A glutamate sits among the largely nonpolar side chains of one face of Vibrio ribonuclease H, where helices meet strands. This face is the target of a 63-residue minibinder with three helices. All structures and binding outcomes here are computed predictions, and none comes from an experiment.

The target sequence: MKNESSALYIAVTASNLGGGIGLVVYDELGQLIDQQCLPMQGYTSNTDLELIALVECMQYARDGDVIYTSSDFCVRGFNEWIDTWKQKGWRKSDKKPVANRDLWQQVDALRGEKYVEVIRATSSTHQALNEAHNMAKQALSKL

The starting binder: MEVLKEFMSEELFKEYKKYVEENLEEIRKKAEERYKLEPGKDATPTFLSLYFYFLKYRRDNRR

Predicted complex (target, then binder):
């Protein structure tokens, strides 16, 4: 049975006051089917927000969806680093745990449950990511 | 989260409140496991998960 494949554009923004997350979803026909945002009180780290947003977006995703993010950290972690970390027991070369190990383990579990791609994009290459980023800024502005 | 009223239509917010009423305890448990949170403690990750589960619910129930 063939599943529909949606494009999920997830963006974050962070400041001293907290953060915001934006989500924009297009179906495989290019129709906008959702755009949403959420403020993240107490979250001021861009990379923490990016990873948290990735985890939740993967939970939301269906088999065959594609997630677009501007986060090189998330894209490389998903596509490259998790496999190496698993081989090394989730420890760095100094034997300390990988940063955010618990969240990355959730990403690994979710990508084993369903087929989802995570692809790096920019606002200049994908207007929908710019839309998601504006939604994230909107959410942050309400803090 | 009350701030969500500012980002939702009145109709959507009513749907969200009904979803929360029906599903909060189940999703709280899932978020606690995912983020290793202290049981019974509400935190920002719990509300984020609730929101994304609501979005998934809406998506799954579209005809």
């Amino acid at each position: 049975m063939k599943n529909e494949s949606s494009a999920l554009y997830i963006a974050v923004t962070a400041s001293n006051l907290g953060g915001g997350i934006g989500l924009v979803v297009y179906d495989e026909l290019g129709q906008l089917i959702d755009q949403q945002c959420l403020p993240m009180q107490g979250y001021t780290s861009n990379t923490d927000l990016e990873l948290i947003a990735l985890v939740e977006c993967m939970q939301y995703a269906r088999d065959g969806d594609v997630i677009y993010t501007s986060s090189d950290f998330c894209v490389r972690g998903f596509n490259e680093w998790i496999d190496t970390w698993k081989q090394k027991g989730w420890r760095k070369s100094d034997k300390k745990p990988v940063a955010n190990r618990d969240l990355w383990q959730q990403v690994d579990a979710l990508r084993g449950e369903k087929y989802v791609e995570v692809i790096r994009a920019t606002s200049s290459t994908h207007q929908a990511l710019n839309e998601a980023h504006n939604m994230a800024k909107q959410a942050l502005s309400k803090l | 989260m009350e701030v969500l009223k500012e980002f939702m239509s009145e109709e959507l917010f009513k749907e969200y409140k009904k979803y929360v009423e029906e599903n909060l305890e189940e999703i709280r448990k899932k978020a606690e496991e995912r983020y290793k949170l202290e049981p019974g403690k509400d935190a920002t990750p719990t509300f984020l998960s609730l929101y994304f589960y609501f979005l998934k619910y809406r998506r799954d129930n579209r005809r």

The glutamate is target E56, which meets the binder's second and third helices, while the first helix lies near target C37 and K142. Mutations always refer to the binder.

Should R59Q count as a predicted downgrade from the starting design? Yes, a large one. Binder R59, late in the third helix, forms a salt bridge with target D65, hydrogen bonds to S6 and rests against Y60 and R62, despite sharing the latter's charge. Glutamine is shorter and neutral, so it cannot keep the salt bridge. The mutant cannot be placed reliably on the target, leaving its contacts unknown.

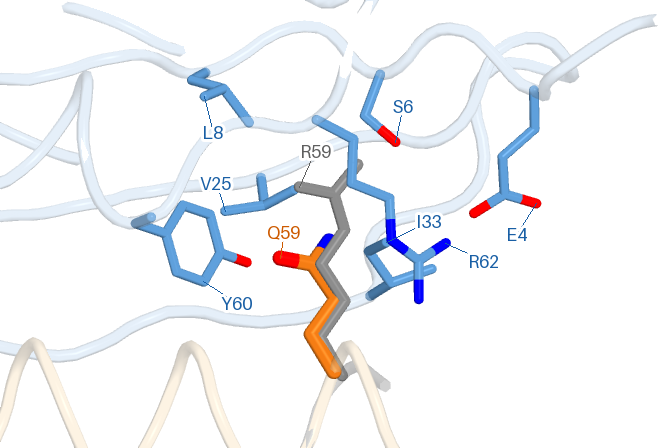
R59Q laid onto the earlier pose near target S6, Y60 and R62, with the old side chain gray, the new one orange and target residues blue. Each close-up shows one of several predicted models, with close polar atoms joined by dashes; a bond that most other predictions lack is treated as absent in the text.

What does L48V do to predicted affinity? It raises it. In the third helix, binder L48 touches target I21, L38, M40 and E56, whereas valine touches only L38 and M40. Hydrogen bonds from binder R34 to target Q59 and from binder Y51 to target Q36 also disappear, so the contacts do not explain the gain. This mutant becomes the best design so far.

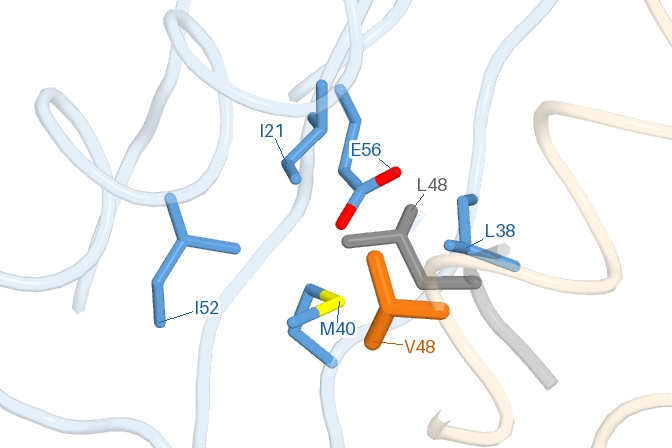
L48V with target I21, L38, M40 and E56.

With R59F, would the binder be expected to hold the target more firmly? No, far less firmly. Phenylalanine lies against target I33, D34 and Y60, but gives up arginine's bonds to S6 and D65. Nonpolar contact appears to be a poor substitute for those polar links.

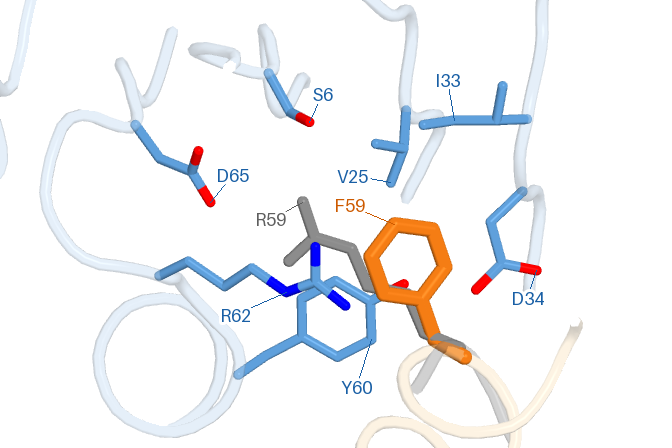
R59F with target S6, I33, D34, Y60 and D65.

Is Y51L a predicted step down from the best design so far? No, a step up. Binder Y51, in the third helix, hydrogen bonds to the backbone of target C37 and touches L38. Leucine loses that bond but settles against target Q36 and L38. Binder F7 and M8 also gain contacts with target Q36, and binder E6 packs against target K142. The smaller side chain may let the first helix sit closer. Y51L is carried forward with L48V.

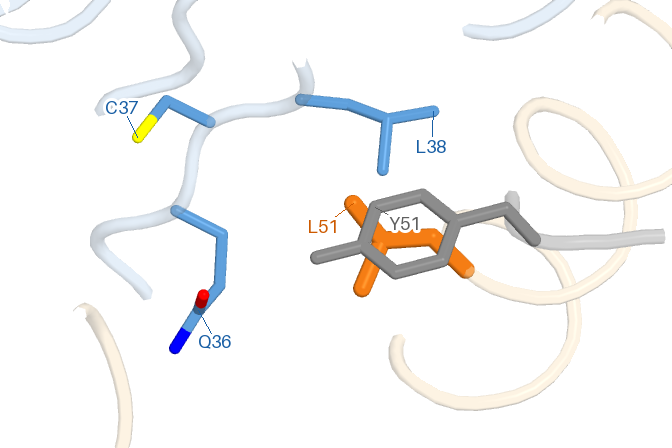
Y51L with target Q36, C37 and L38.

How does F7L affect computed affinity? It lowers it. Leucine keeps the partners of binder F7 in the first helix: target C37, Q138, A139 and K142, plus a backbone hydrogen bond to Q36. Elsewhere, packing is lost between binder E6 and target K142, and between binder L55 and target D34. The broad aromatic ring may fill this patch more completely.

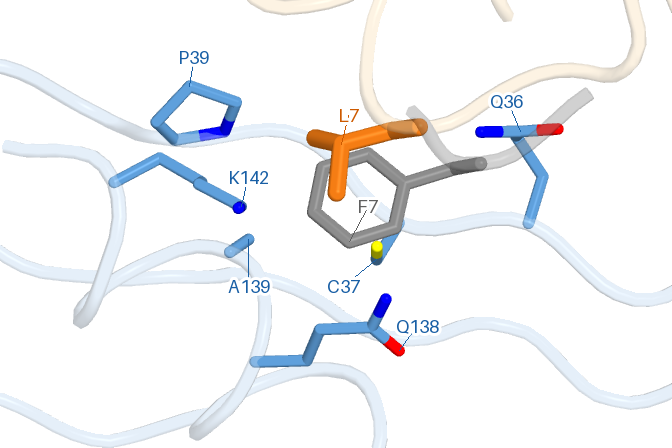
F7L with target C37, Q138, A139 and K142.

Would P45L give a firmer hold in the model? No, about the same hold. Binder P45, early in the third helix, rests on target Y43. Leucine keeps that contact and reaches target I52, while binder D42 gains packing against target Y43. The added contact brings no clear benefit, and proline stays.

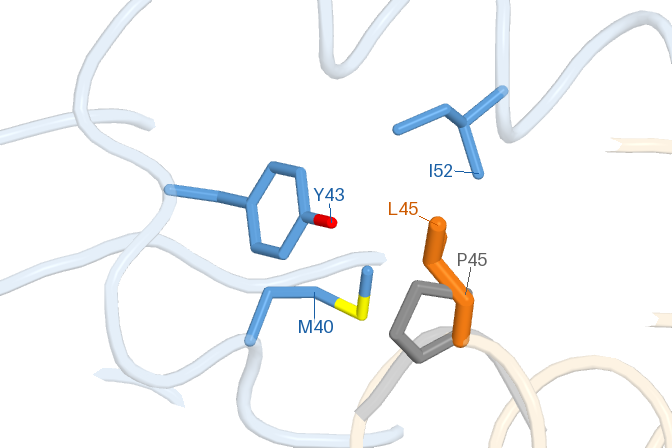
P45L with target M40, Y43 and I52.

Should V48L be considered a downgrade in predicted binding? No, essentially a lateral move. In the current design, binder V48 touches target L38, M40 and E56. Restoring leucine adds target I21, but binder L51 loses contact with target L38. Valine's earlier advantage may therefore depend on its neighbor one helical turn away, which was then Y51. Valine is retained.

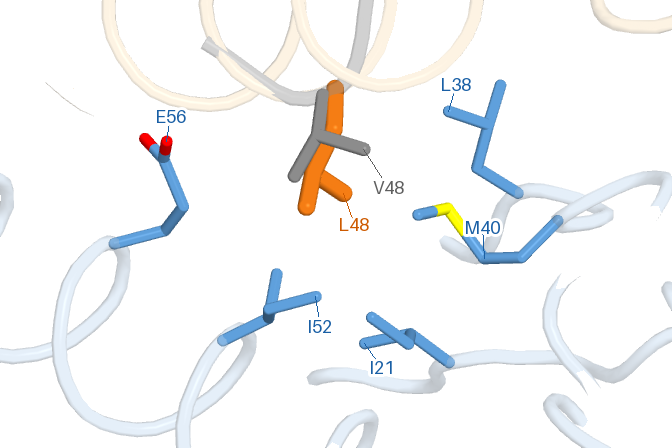
V48L with target I21, L38, M40 and E56.

What happens to predicted affinity with R28K? It is essentially unchanged. Neither arginine nor lysine makes a lasting target contact from this position in the second helix. The swap also preserves the positive charge, so there is probably little for the target to sense. Binder R28 stays.

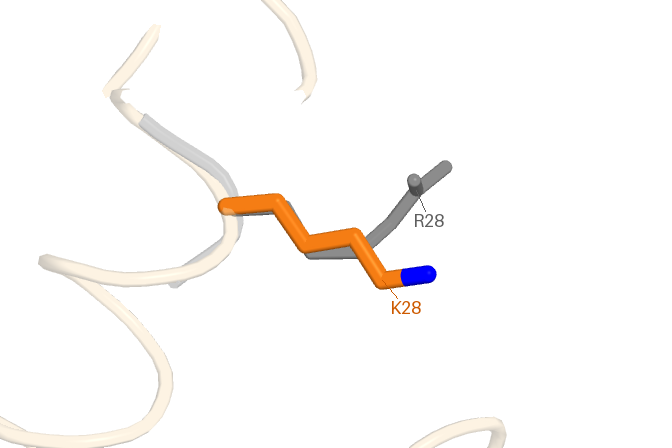
R28K, with no target residue close enough to draw.

If the binder carried Y35L, would its modelled grip be tighter? No, much looser. Binder Y35, in the second helix, lies against target I52 and L103 and hydrogen bonds to E56. Leucine has no hydroxyl for that bond and instead meets target D102 and Q106. The binder shifts, and its first helix loses contacts with target L38 and K142. Tyrosine seems to help position the whole interface.

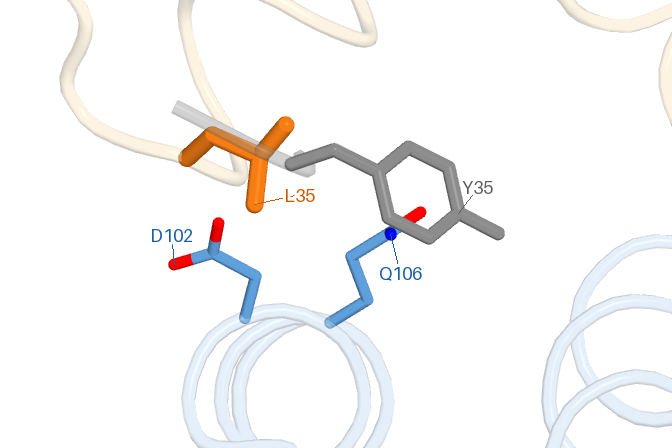
Y35L with target D102 and Q106, the old binder laid onto the new pose.

Does F52M rank as a predicted downgrade? Yes, it does. Binder F52, midway along the third helix, contacts target L23, E56 and C57. Methionine keeps the first two and trades C57 for Y60, while binder F7 and M8 lose their contacts with target Q36. A rigid ring may brace this central region better than a flexible chain.

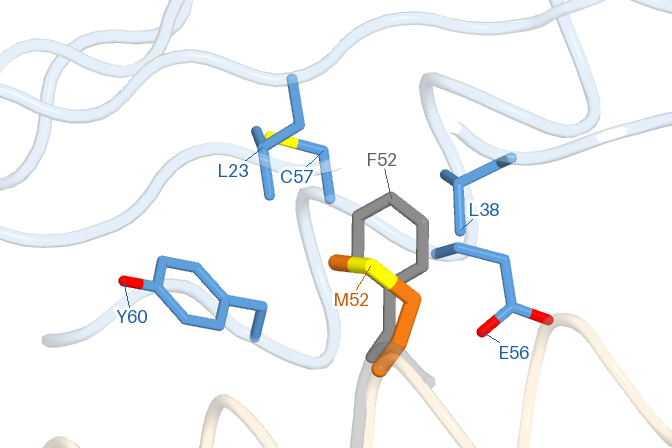
F52M with target L23, E56, C57 and Y60.

What does Y35R do to expected affinity? It lowers it sharply. Arginine could in principle pair with target E56, but in the model it only grazes target D102 and Q106. Tyrosine's hydrogen bond and its packing against target I52 and L103 are gone, and binder R34 loses contact with target V55. A complementary charge apparently cannot replace the ring's fit.

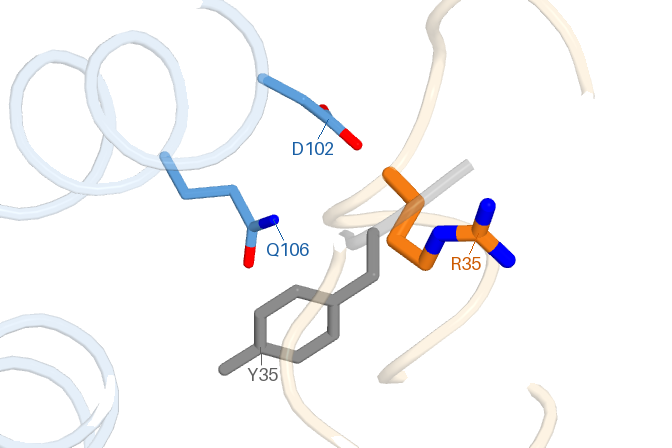
Y35R with target D102 and Q106, the old binder laid onto the new pose.

Would K56F be predicted to hold the target more firmly? No, far less firmly. Binder K56, in the third helix, lies against target Y60 and close to the positive charge of target K114. Phenylalanine would remove that possible repulsion, yet the mutant has no dependable bound arrangement. With no new contacts to inspect, the cause remains uncertain.

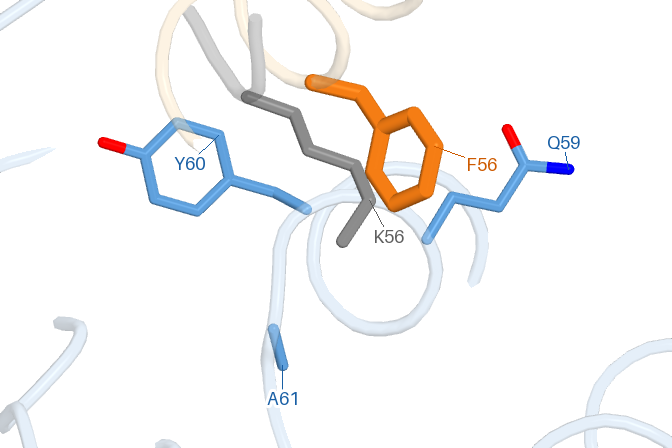
K56F with target Q59, Y60 and A61.

Is M1V a step down in computed binding? Yes, it is. Binder M1 reaches target L38 from the tip of the chain, whereas valine makes no persistent contact. The shorter, branched side chain probably lacks the reach.

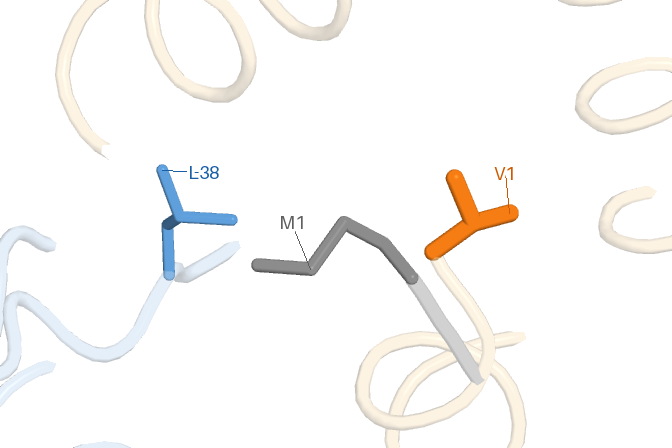
M1V with target L38.

How does predicted affinity respond to R59E? It falls steeply. The arginine that bonds to target S6 and D65 gives way to a negative side chain, and the mutant cannot be positioned with confidence. Repulsion from target D65 may contribute, but glutamine and phenylalanine also fare badly, so loss of arginine's polar links is the simpler shared explanation.

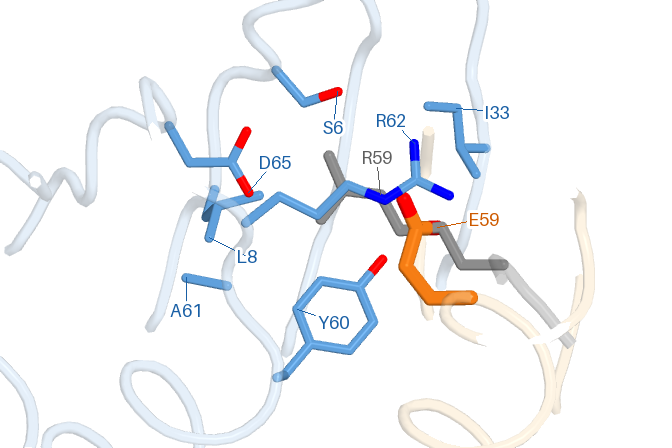
R59E laid onto the earlier pose, with target S6, Y60, R62 and D65.

With T44I, would the modelled binder hold on more tightly? No, about as tightly as before. At the start of the third helix, threonine and isoleucine both rest against target M40 and Y43. Both branch close to the backbone, and that shape may matter more here than the hydroxyl. Threonine stays.

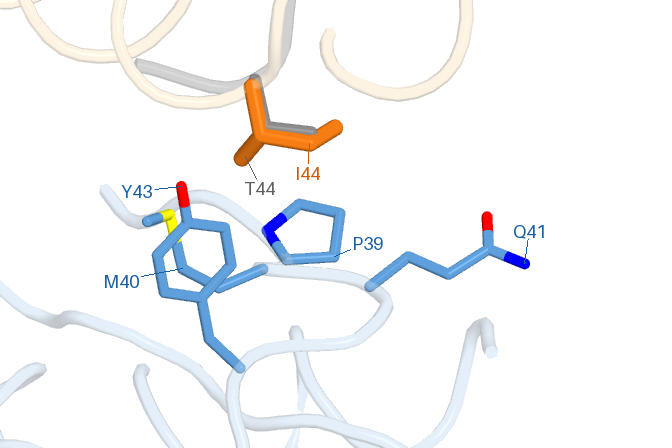
T44I with target M40 and Y43.

Should Y35K be considered a predicted downgrade? Yes, a severe one. Lysine finds no steady partner, giving up tyrosine's contacts with target I52, E56 and L103. Binder V3, L4 and E6 lose packing too. As with leucine and arginine, the likely problem is losing a side chain that offers both a flat surface and a well-placed hydrogen bond.

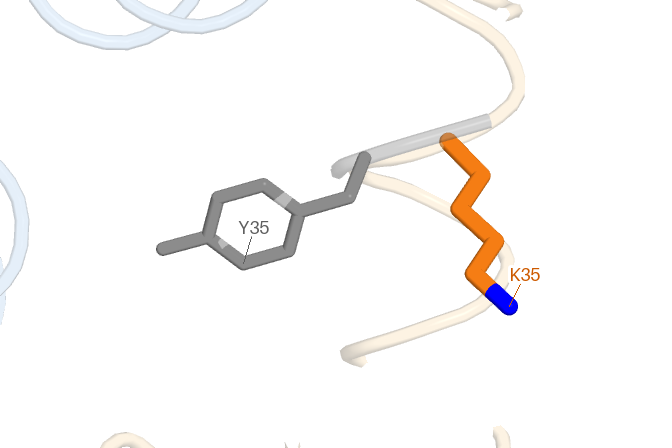
Y35K, the old binder laid onto the new pose, with no target residue close enough to draw.

The best design overall is L48V/Y51L, which has a confidently modelled interface and is predicted to bind far better than the start.

Its sequence: MEVLKEFMSEELFKEYKKYVEENLEEIRKKAEERYKLEPGKDATPTFVSLLFYFLKYRRDNRR

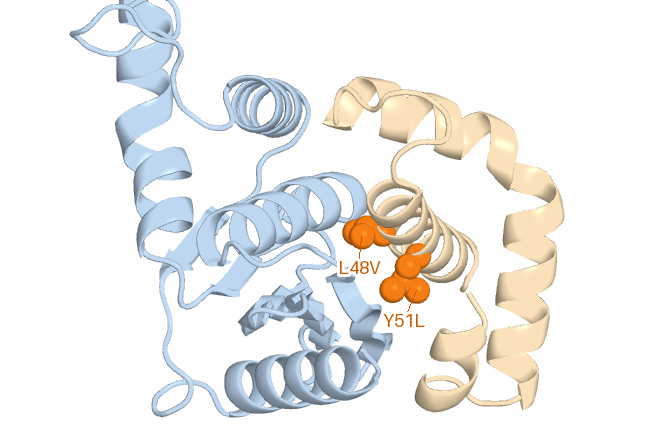
The final complex, with the target pale blue, the binder pale orange and the L48V/Y51L side chains as orange spheres.

Against this target, the predictions most strongly favor keeping three binder residues. Y35 joins packing on target I52 and L103 to a hydrogen bond with E56, R59 links target S6 and D65, and K56 lies along target Y60, although only phenylalanine is compared with it. They also favor aromatic rings at binder positions 7 and 52, and the reach of methionine at position 1.

Along the target strand from Q36 to M40, the predictions favor modest aliphatic side chains: leucine at binder position 51 and valine at 48, where leucine does about as well once L51 is present. Binder positions 28, 44 and 45 tolerate the mutations tried without a clear gain. The changes to avoid are those that trade away the polar links of binder Y35 or R59, put phenylalanine at 56, or replace the rings at 7 and 52 with slimmer side chains.